Interviewer: The target is a DUF2190 family protein: MAINVSYGKGEHIALIADKKYESGKPVRIGAIAGVAMTTAEQGQKVTIWRNGSYRLPVKETVQAGAIVKLGTDGMLTTGAGKIWGVALQTSASAGATIEVAPVGVAFD

The starting binder is an antibody Fv: VH: EVQLQESGPSLVKPSQTLSLTCSVTGDSITRDIWNWIRKFPGNKLEYMGYIFSSGSTLYNPSLKSRISITRDTSKNQYYLQLNSVTTEDTATYYCARLKQGIGLDYWGQGTTLTVSS VL: DVLMTQTPLSLPVSLGDQASISCRSSQSLQLVEDENELEWYLQKPGQSPKLLIYKASNRFSGVPDRFSGSGSGTDFTLKISRVEAEDLGVYYCFQDGRFPFTFGAGTKLELK

A model of the two together, with the target as the first chain:
């Protein structure tokens, strides 16, 4: 029986940027949630990793498994924003850099 | 099925403002990227600009501040306004959807605009 | 701006011929890995442009397999293995990797 449970490497996609995105920062373009692989200006394509996990700051303290969103300030938050992914670690303090994972495709 | 249809005048005078409407059915203009493109006599295509799913816009610098793209999401329509037209703006104007990861997959029929006195 | 140079500008053929159209960009369209942000469109007489090939080599849905795209970086080619009457028209290459997006000048495929 073939079980297709491993994706190997993170999947990436190039999308036309609706605003500037900086390499290594979280991105939400339409329903796609991920991390920018490249820095891109508005109108240029940004390459986005949709899979895997990343070390990123989250504004609030969070428990592992908590949903995180992308705020208009470009920060991951448990407050107002568009769904982005989940915390993979419980944070020690607000603003801590923790392991997070994007959902790849978000519905909200 | 997604369909786009341009509407507007076929003739304008120099120095006037061109206004075109793209009516969209079968998809919401709050998704993907919605574009204006024109074809000049002699078959040259020029990309004019877009309105993004978010409502943000970006315009070809060749059109400077003459171009404006807006939308009305309740009517599922988006619009082109081109100010201070000259005979060099004579072209067939297309609206088209840009599907991220693919390209300009649906186009309207095009509407021919002549600019003359 | 990324300049897109198509050759030839006019390509007279007989039905059944193989046709080949070149597009060169002034900047690389390969933004990451082996992905190239280049598309091919055909505009038949009296019709709107239609997407044929995206990402340099992927046929769009419904496009016959006699159409193939190849190339990377700055040099791209569209081939038609056996030209049919419905293939006549103007072919454009297009890049959407860098704003402003730009078209080639077009290649008119026409009967001898």
């Amino acid at each position: 029986m073939a079980i297709n449970v491993s994706y190997g490497k993170g999947e990436h996609i190039a999308l036309i940027a609706d605003k500037k995105y900086e390499s290594g920062k979280p991105v939400r373009i339409g329903a796609i949630a991920g991390v920018a692989m490249t820095t891109a200006e508005q109108g240029q394509k940004v390459t986005i990793w949709r899979n895997g996990s990343y070390r990123l700051p989250v504004k609030e303290t969070v428990q592992a498994g908590a949903i995180v969103k992308l705020g208009t300030d470009g920060m991951l938050t448990t407050g107002a924003g568009k769904i982005w992914g989940v915390a993979l670690q419980t944070s020690a303090s607000a603003g801590a850099t923790i392991e997070v994972a994007p959902v790849g495709v978000a519905f909200d | 099925e997604v369909q786009l249809q341009e509407s507007g005048p076929s003739l304008v005078k120099p120095s006037q403002t061109l206004s075109l409407t793209c009516s969209v059915t079968g998809d919401s203009i709050t998704r993907d990227i919605w574009n204006w493109i024109r074809k000049f006599p002699g078959n040259k295509l020029e990309y004019m600009g877009y309105i993004f799913s978010s409502g943000s816009t970006l315009y070809n610098p060749s059109l400077k501040s003459r171009i404006s793209i807006t939308r009305d999401t309740s009517k599922n329509q988006y619009y082109l306004q081109l100010n201070s037209v000259t005979t060099e703006d004579t072209a067939t104007y297309y609206c088209a959807r840009l599907k991220q990861g693919i390209g300009l997959d649906y186009w309207g029929q095009g509407t021919t605009l002549t600019v003359s006195s | 701006d990324v300049l897109m140079t198509q050759t030839p500008l006019s390509l007279p053929v007989s039905l059944g011929d193989q046709a080949s159209i070149s597009c060169r960009s002034s900047q690389s369209l390969q933004l990451v890995e082996d992905e190239n942000e280049l598309e091919w469109y055909l505009q038949k007489p009296g019709q709107s442009p239609k997407l044929l090939i995206y990402k340099a080599s992927n046929r769009f849905s419904g496009v016959p397999d006699r159409f193939s795209g190849s190339g990377s970086g700055t040099d791209f080619t569209l081939k038609i293995s056996r030209v049919e009457a419905e293939d006549l028209g103007v072919y454009y290459c297009f890049q959407d990797g860098r704003f402003p997006f730009t078209f080639g000048a077009g290649t008119k495929l026409e009967l001898k």

Where do they meet?

Designer: Mainly at target I16, surrounded by hydrophobic side chains, and target K45, paired with light-chain acids. Numbering is sequential along each chain. Structures and outcomes are computed, not measured, with each change judged by a model's rating of the interface.

Interviewer: The first step makes heavy-chain F52N and Q100W, both on target I16, and light-chain E37N and G97Q, both at target K45. What happens?

Designer: The calculation strongly disfavors it and finds no reliable pose. Losing aromatic packing and a salt bridge may contribute.

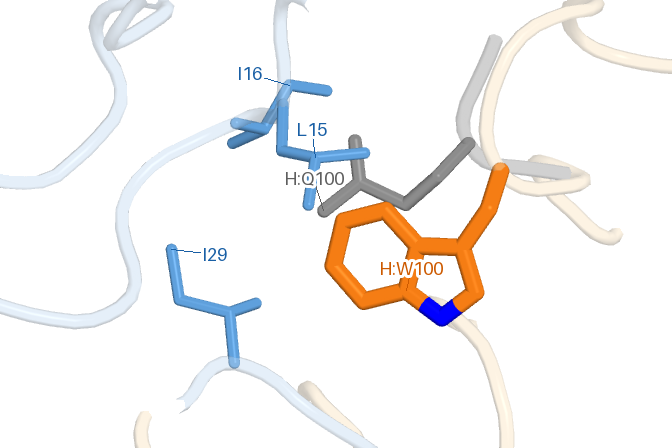
Heavy-chain Q100W, overlaid on the earlier pose, with the old side chain gray, the new orange, and target L15, I16 and I29 blue. The close-ups each come from a single predicted structure, whose polar contacts are dashed; the text goes by what most predictions agree on, which may be fewer bonds.

Interviewer: What about heavy-chain I33L and F52W at target I16, heavy-chain T57E at target Q42, and light-chain F99V at target G43?

Designer: The modelled interaction gets weaker. The tryptophan gains target A17 but loses I29, and a backbone hydrogen bond to target K45 disappears, suggesting a shifted fit.

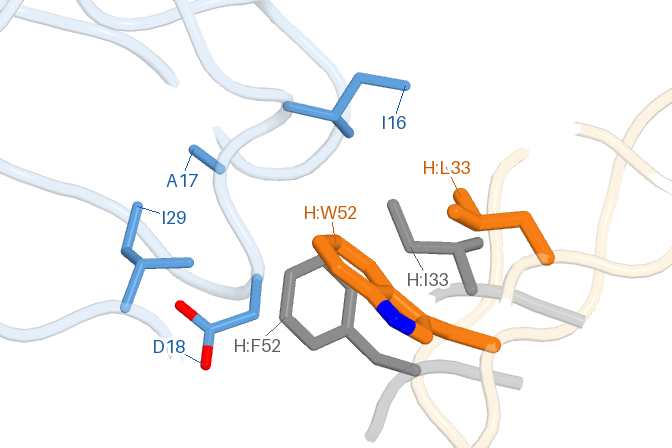
Heavy-chain F52W and I33L beside target I16, A17, D18 and I29.

Interviewer: Heavy-chain Y50 grazes the target, heavy-chain L58 touches target Q42, and light-chain E37 and D96 pair with target K45. Suppose we take Y50K, L58E, E37D and D96E?

Designer: That is inferior by the score, with an uncertain pose. The light-chain acids keep their charge, so their reach may matter, or the new heavy-chain charges may interfere.

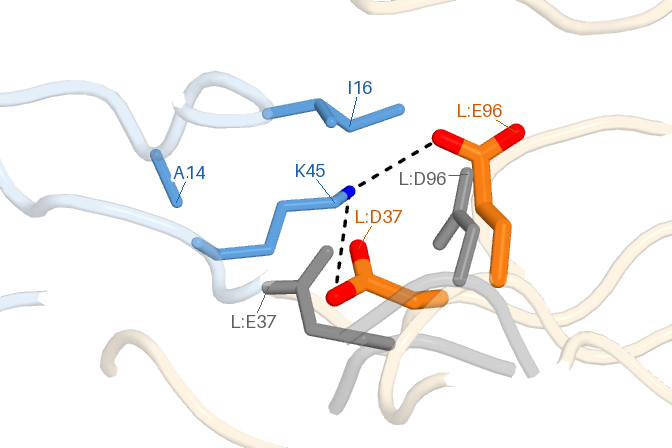
Light-chain E37D and D96E near target A14, I16 and K45.

Interviewer: And heavy-chain F52H, whose original ring contacts target I16, D18 and I29, with light-chain G97L, at the backbone bond to target K45?

Designer: This is predicted to improve binding, and both edits carry forward. Histidine hydrogen-bonds to the backbone of target I16, so a polar ring may suit that strand. The leucine keeps the backbone bond, and light-chain F99 gains one to target G43.

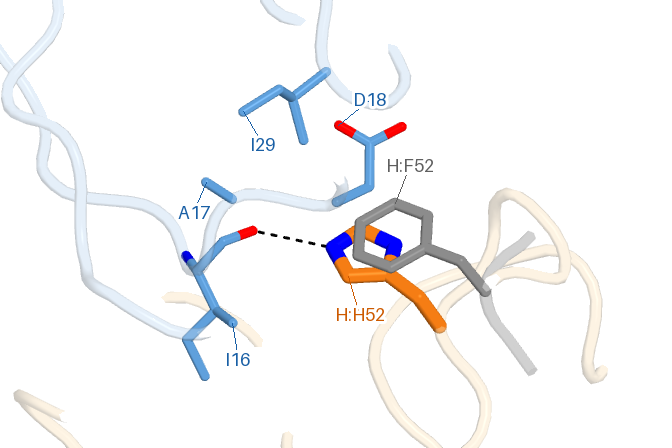
Heavy-chain F52H beside target I16, A17, D18 and I29.

Interviewer: Heavy-chain Q100 hydrogen-bonds to target I16's backbone, and light-chain E37 pairs with target K45. How do Q100N and E37D fare?

Designer: They are far inferior by the score to the best design so far, and the pose is unresolved. Both side chains shorten, perhaps falling short of their partners.

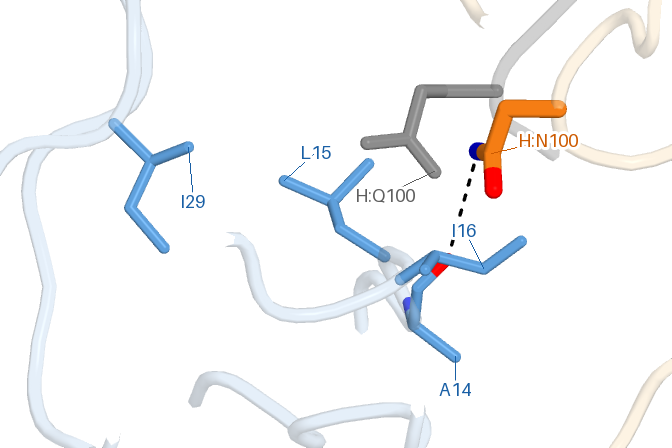
Heavy-chain Q100N near target A14, L15, I16 and I29.

Interviewer: What if heavy-chain Q100N comes with heavy-chain L98D, replacing a leucine against target I16?

Designer: The modelled interaction gets much weaker. No dependable pose emerges, but burying a charge against isoleucine is probably costly.

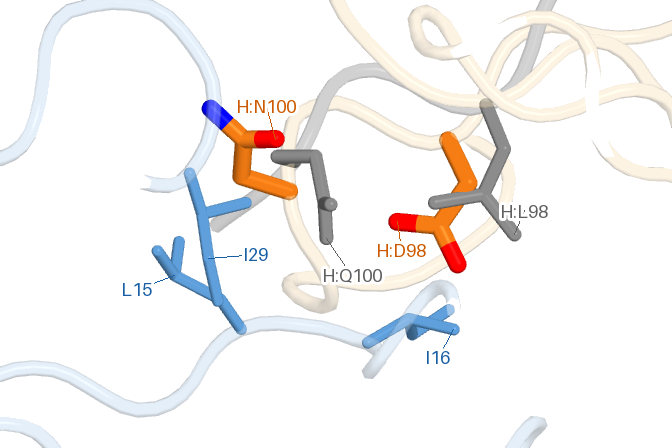
Heavy-chain Q100N and L98D beside target L15, I16 and I29.

Interviewer: Next come heavy-chain G101T and light-chain Q30E, neither previously in steady contact, plus light-chain E35T at target Y7 and light-chain L97S at target K45.

Designer: The calculation favors them, and all are kept. Heavy-chain T101 reaches target Y7, while light-chain S97 and L31 rest against target K45. Added packing may outweigh the lost hydrogen bond to Y7, though no edit can be credited alone.

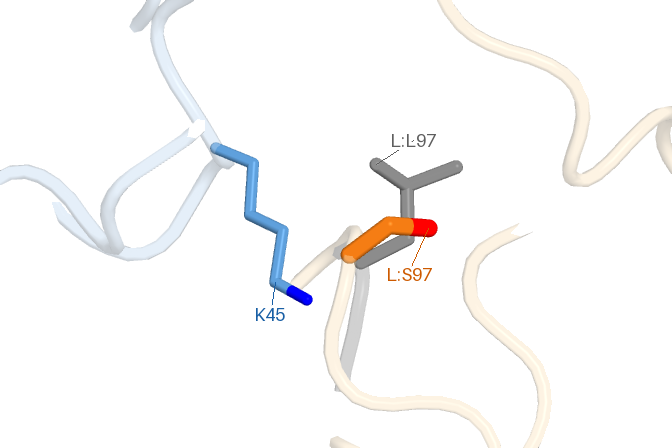
Light-chain L97S beside target K45.

Interviewer: How about heavy-chain L58F with light-chain L31Y, F99Y and F101I? The old residues touch target Q42, K45, G43 and I16, respectively.

Designer: They are predicted to impair binding severely, leaving no trustworthy pose. The added rings might crowd the interface.

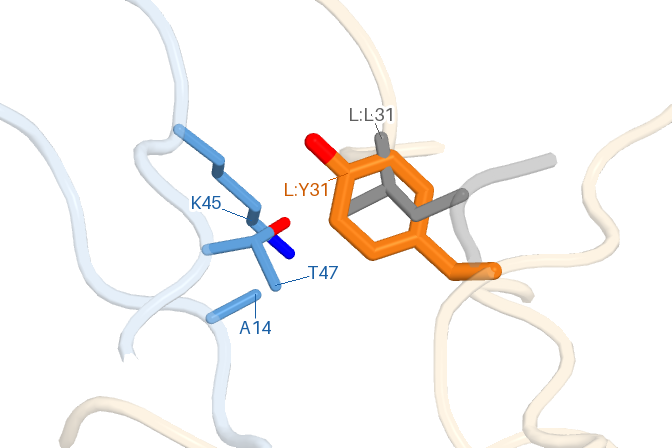
Light-chain L31Y near target A14, K45 and T47.

Interviewer: And light-chain T35S, at target Y7, with light-chain E37R, at the salt bridge to target K45?

Designer: That step is heavily disfavored by the calculation. Arginine puts positive charge beside the lysine, and backbone bonds to target G43 and K45 vanish. Repulsion is a likely cause, though the serine also loses contact.

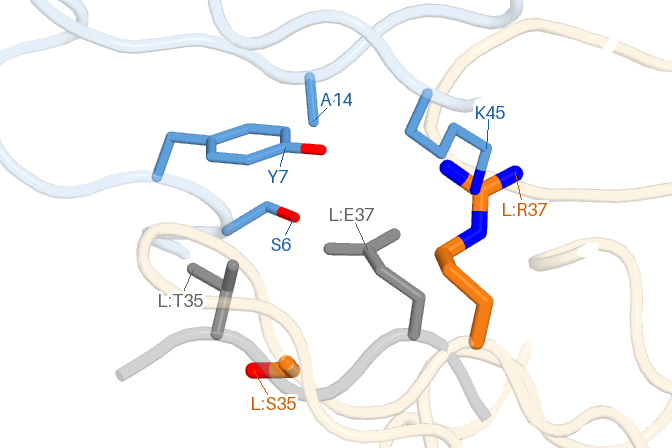
Light-chain E37R and T35S with target S6, Y7, A14 and K45.

Interviewer: Heavy-chain T101 leans on target Y7, and light-chain D96 pairs with target K45. What do T101A and D96E do?

Designer: They weaken the modelled interaction. Alanine touches target I13 instead. The salt bridge survives, but light-chain S97 loses target K45, perhaps because the longer acid displaces the loop.

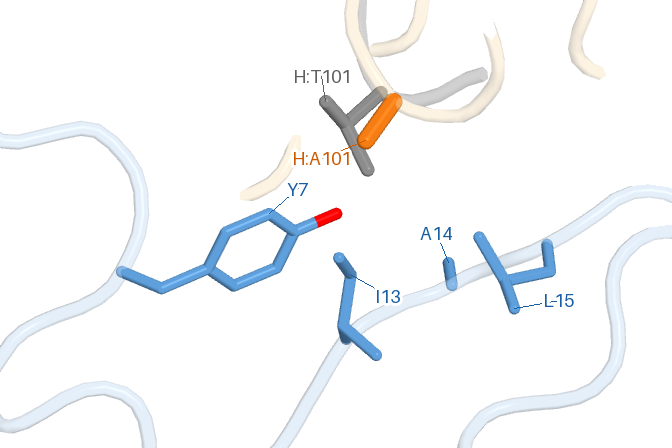
Heavy-chain T101A near target Y7, I13, A14 and L15.

Interviewer: Consider light-chain E37D and D96Y, both at target K45, with light-chain Y54A and R98A, whose originals merely brush the target.

Designer: By the score, that is far inferior. Tyrosine lies against target I16 and K45, but this apparently cannot replace a lost salt bridge and lost backbone bonds.

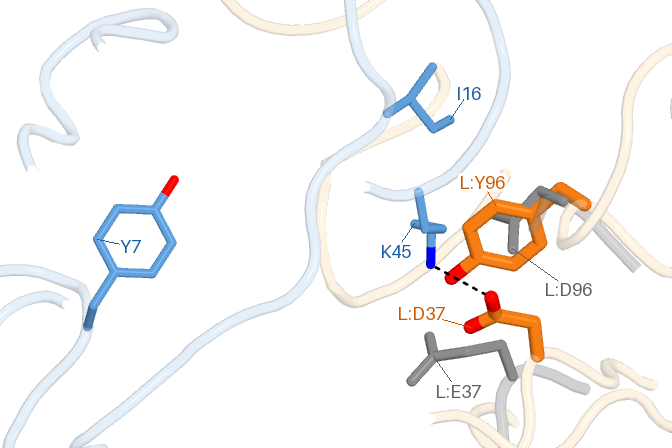
Light-chain D96Y and E37D with target Y7, I16 and K45.

Interviewer: What of heavy-chain I33A and S54N, at target I16 and D18, with light-chain S97W and F99W, at target K45 and G43?

Designer: Predicted binding suffers greatly, and the pose is uncertain. Alanine may leave a gap, while the tryptophans may obstruct backbone pairing.

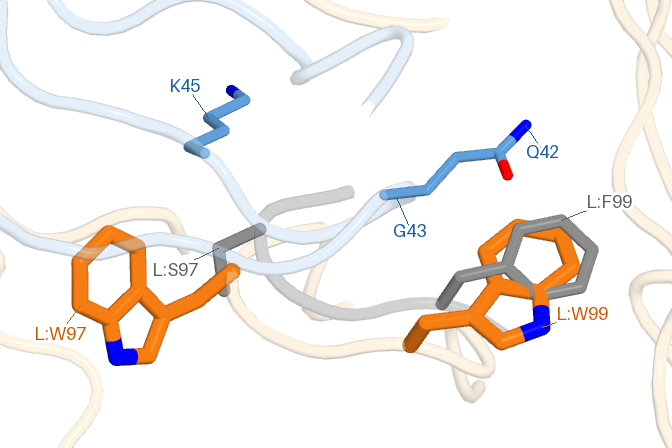
Light-chain S97W and F99W beside target Q42, G43 and K45.

Interviewer: Light-chain R98 skims target G43 and Q44, while light-chain F99 has a backbone bond to G43. What follows from R98H and F99L?

Designer: A much weaker modelled interaction. Leucine still touches target G43, but the backbone bonds to G43 and K45 go, suggesting that the original side chains help position this loop.

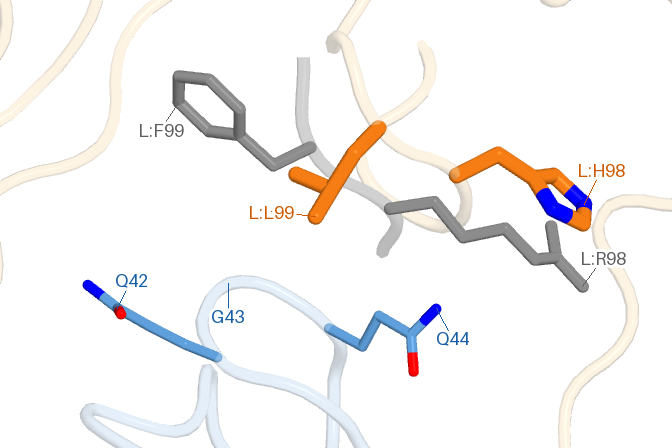
Light-chain F99L and R98H near target Q42, G43 and Q44.

Interviewer: And heavy-chain H52L with light-chain F99K, replacing residues bonded to the target backbone at I16 and G43?

Designer: The calculation strongly disfavors the pair, with no settled pose. Leucine cannot make histidine's side-chain hydrogen bond, which may be part of the reason.

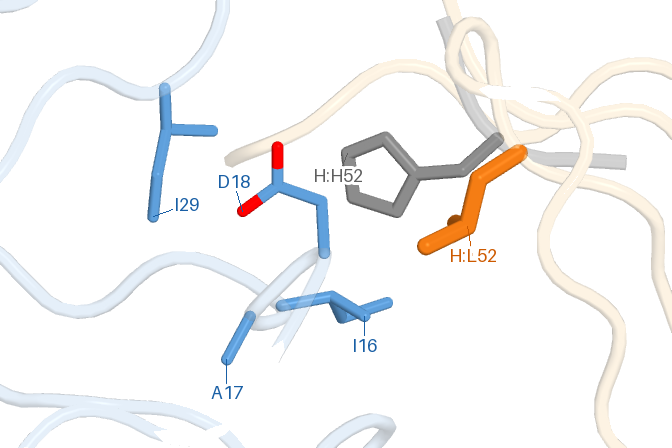
Heavy-chain H52L beside target I16, A17, D18 and I29.

Interviewer: How do heavy-chain L98T and T101S fare, where the old residues meet target I16 and Y7?

Designer: They are predicted to impair binding sharply. Threonine hardly reaches target I16, serine contacts target I13, and light-chain backbone bonds are lost. Reduced hydrophobic cover plausibly loosens the fit.

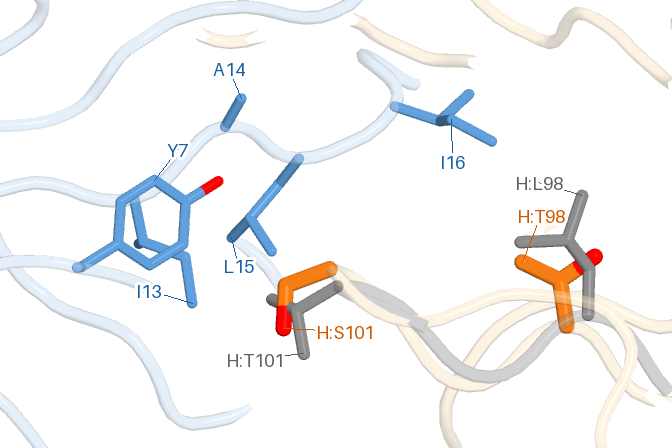
Heavy-chain T101S and L98T with target Y7, I13 and I16.

Interviewer: Heavy-chain S54 hydrogen-bonds to target D18, and heavy-chain T101 touches target Y7. What about S54H and T101I?

Designer: The result is inferior by the score. Isoleucine adds contact with target L15, but histidine loses the bond to target D18, which may matter more.

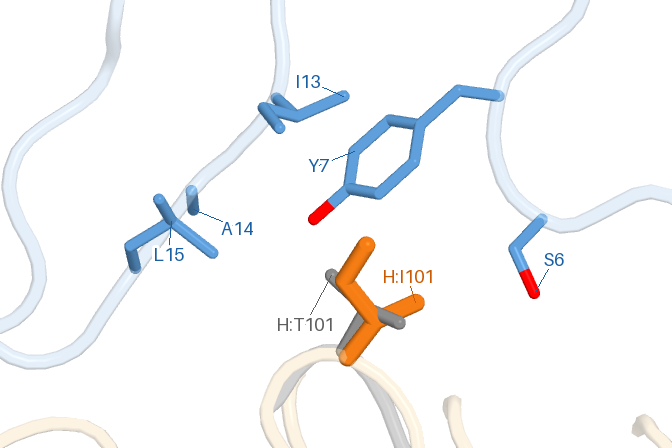
Heavy-chain T101I near target Y7, I13 and L15.

Interviewer: And heavy-chain I29V, at a position without steady contact, with heavy-chain L98I, against target I16?

Designer: The modelled interaction gets stronger, and both edits stay. Isoleucine keeps the contact with target I16, which light-chain D96 now also touches. Its branching may fit better, but the contacts explain little, and the valine could act indirectly.

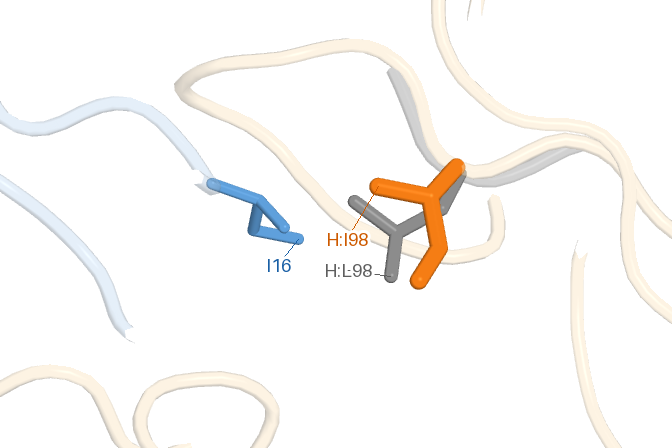
Heavy-chain L98I beside target I16.

Interviewer: Which design is best overall?

Designer: The one with heavy-chain I29V, F52H, L98I and G101T, and light-chain Q30E, E35T and G97S. It is far superior to the start by the score, with a moderately confident predicted interface.

Its sequence is: VH: EVQLQESGPSLVKPSQTLSLTCSVTGDSVTRDIWNWIRKFPGNKLEYMGYIHSSGSTLYNPSLKSRISITRDTSKNQYYLQLNSVTTEDTATYYCARIKQTIGLDYWGQGTTLTVSS VL: DVLMTQTPLSLPVSLGDQASISCRSSQSLELVEDTNELEWYLQKPGQSPKLLIYKASNRFSGVPDRFSGSGSGTDFTLKISRVEAEDLGVYYCFQDSRFPFTFGAGTKLELK

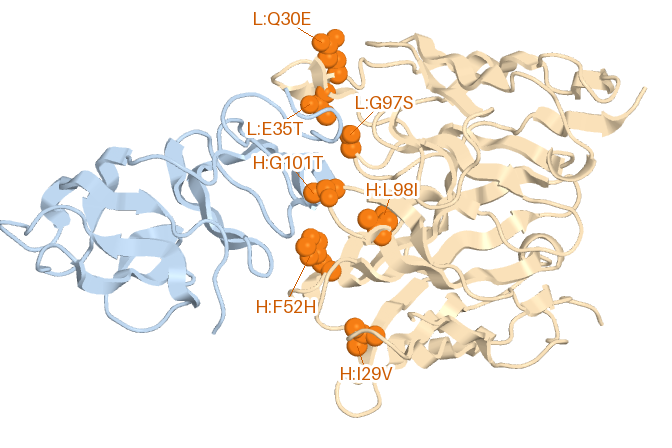
The final complex, with the target pale blue, the binder pale orange, and side chains that differ from the start as orange spheres.

Interviewer: What does this target want from a binder?

Designer: The predictions favor hydrophobic cover for target I16 from heavy-chain I33 and I98 and light-chain F101. Around it they favor hydrogen bonding: heavy-chain H52 and Q100 to target I16's backbone, and heavy-chain S54 to target D18. Target K45 suits the acids at light-chain E37 and D96, while small light-chain S97 and aromatic light-chain F99 pair with the target backbone.

Edits come in groups, so individual preferences remain inferences. Still, the predictions argue against charged or smaller replacements in the hydrophobic cover, positive charge facing target K45, resizing its acid partners, shortening heavy-chain Q100, and disturbing the backbone bonds to target G43 and K45.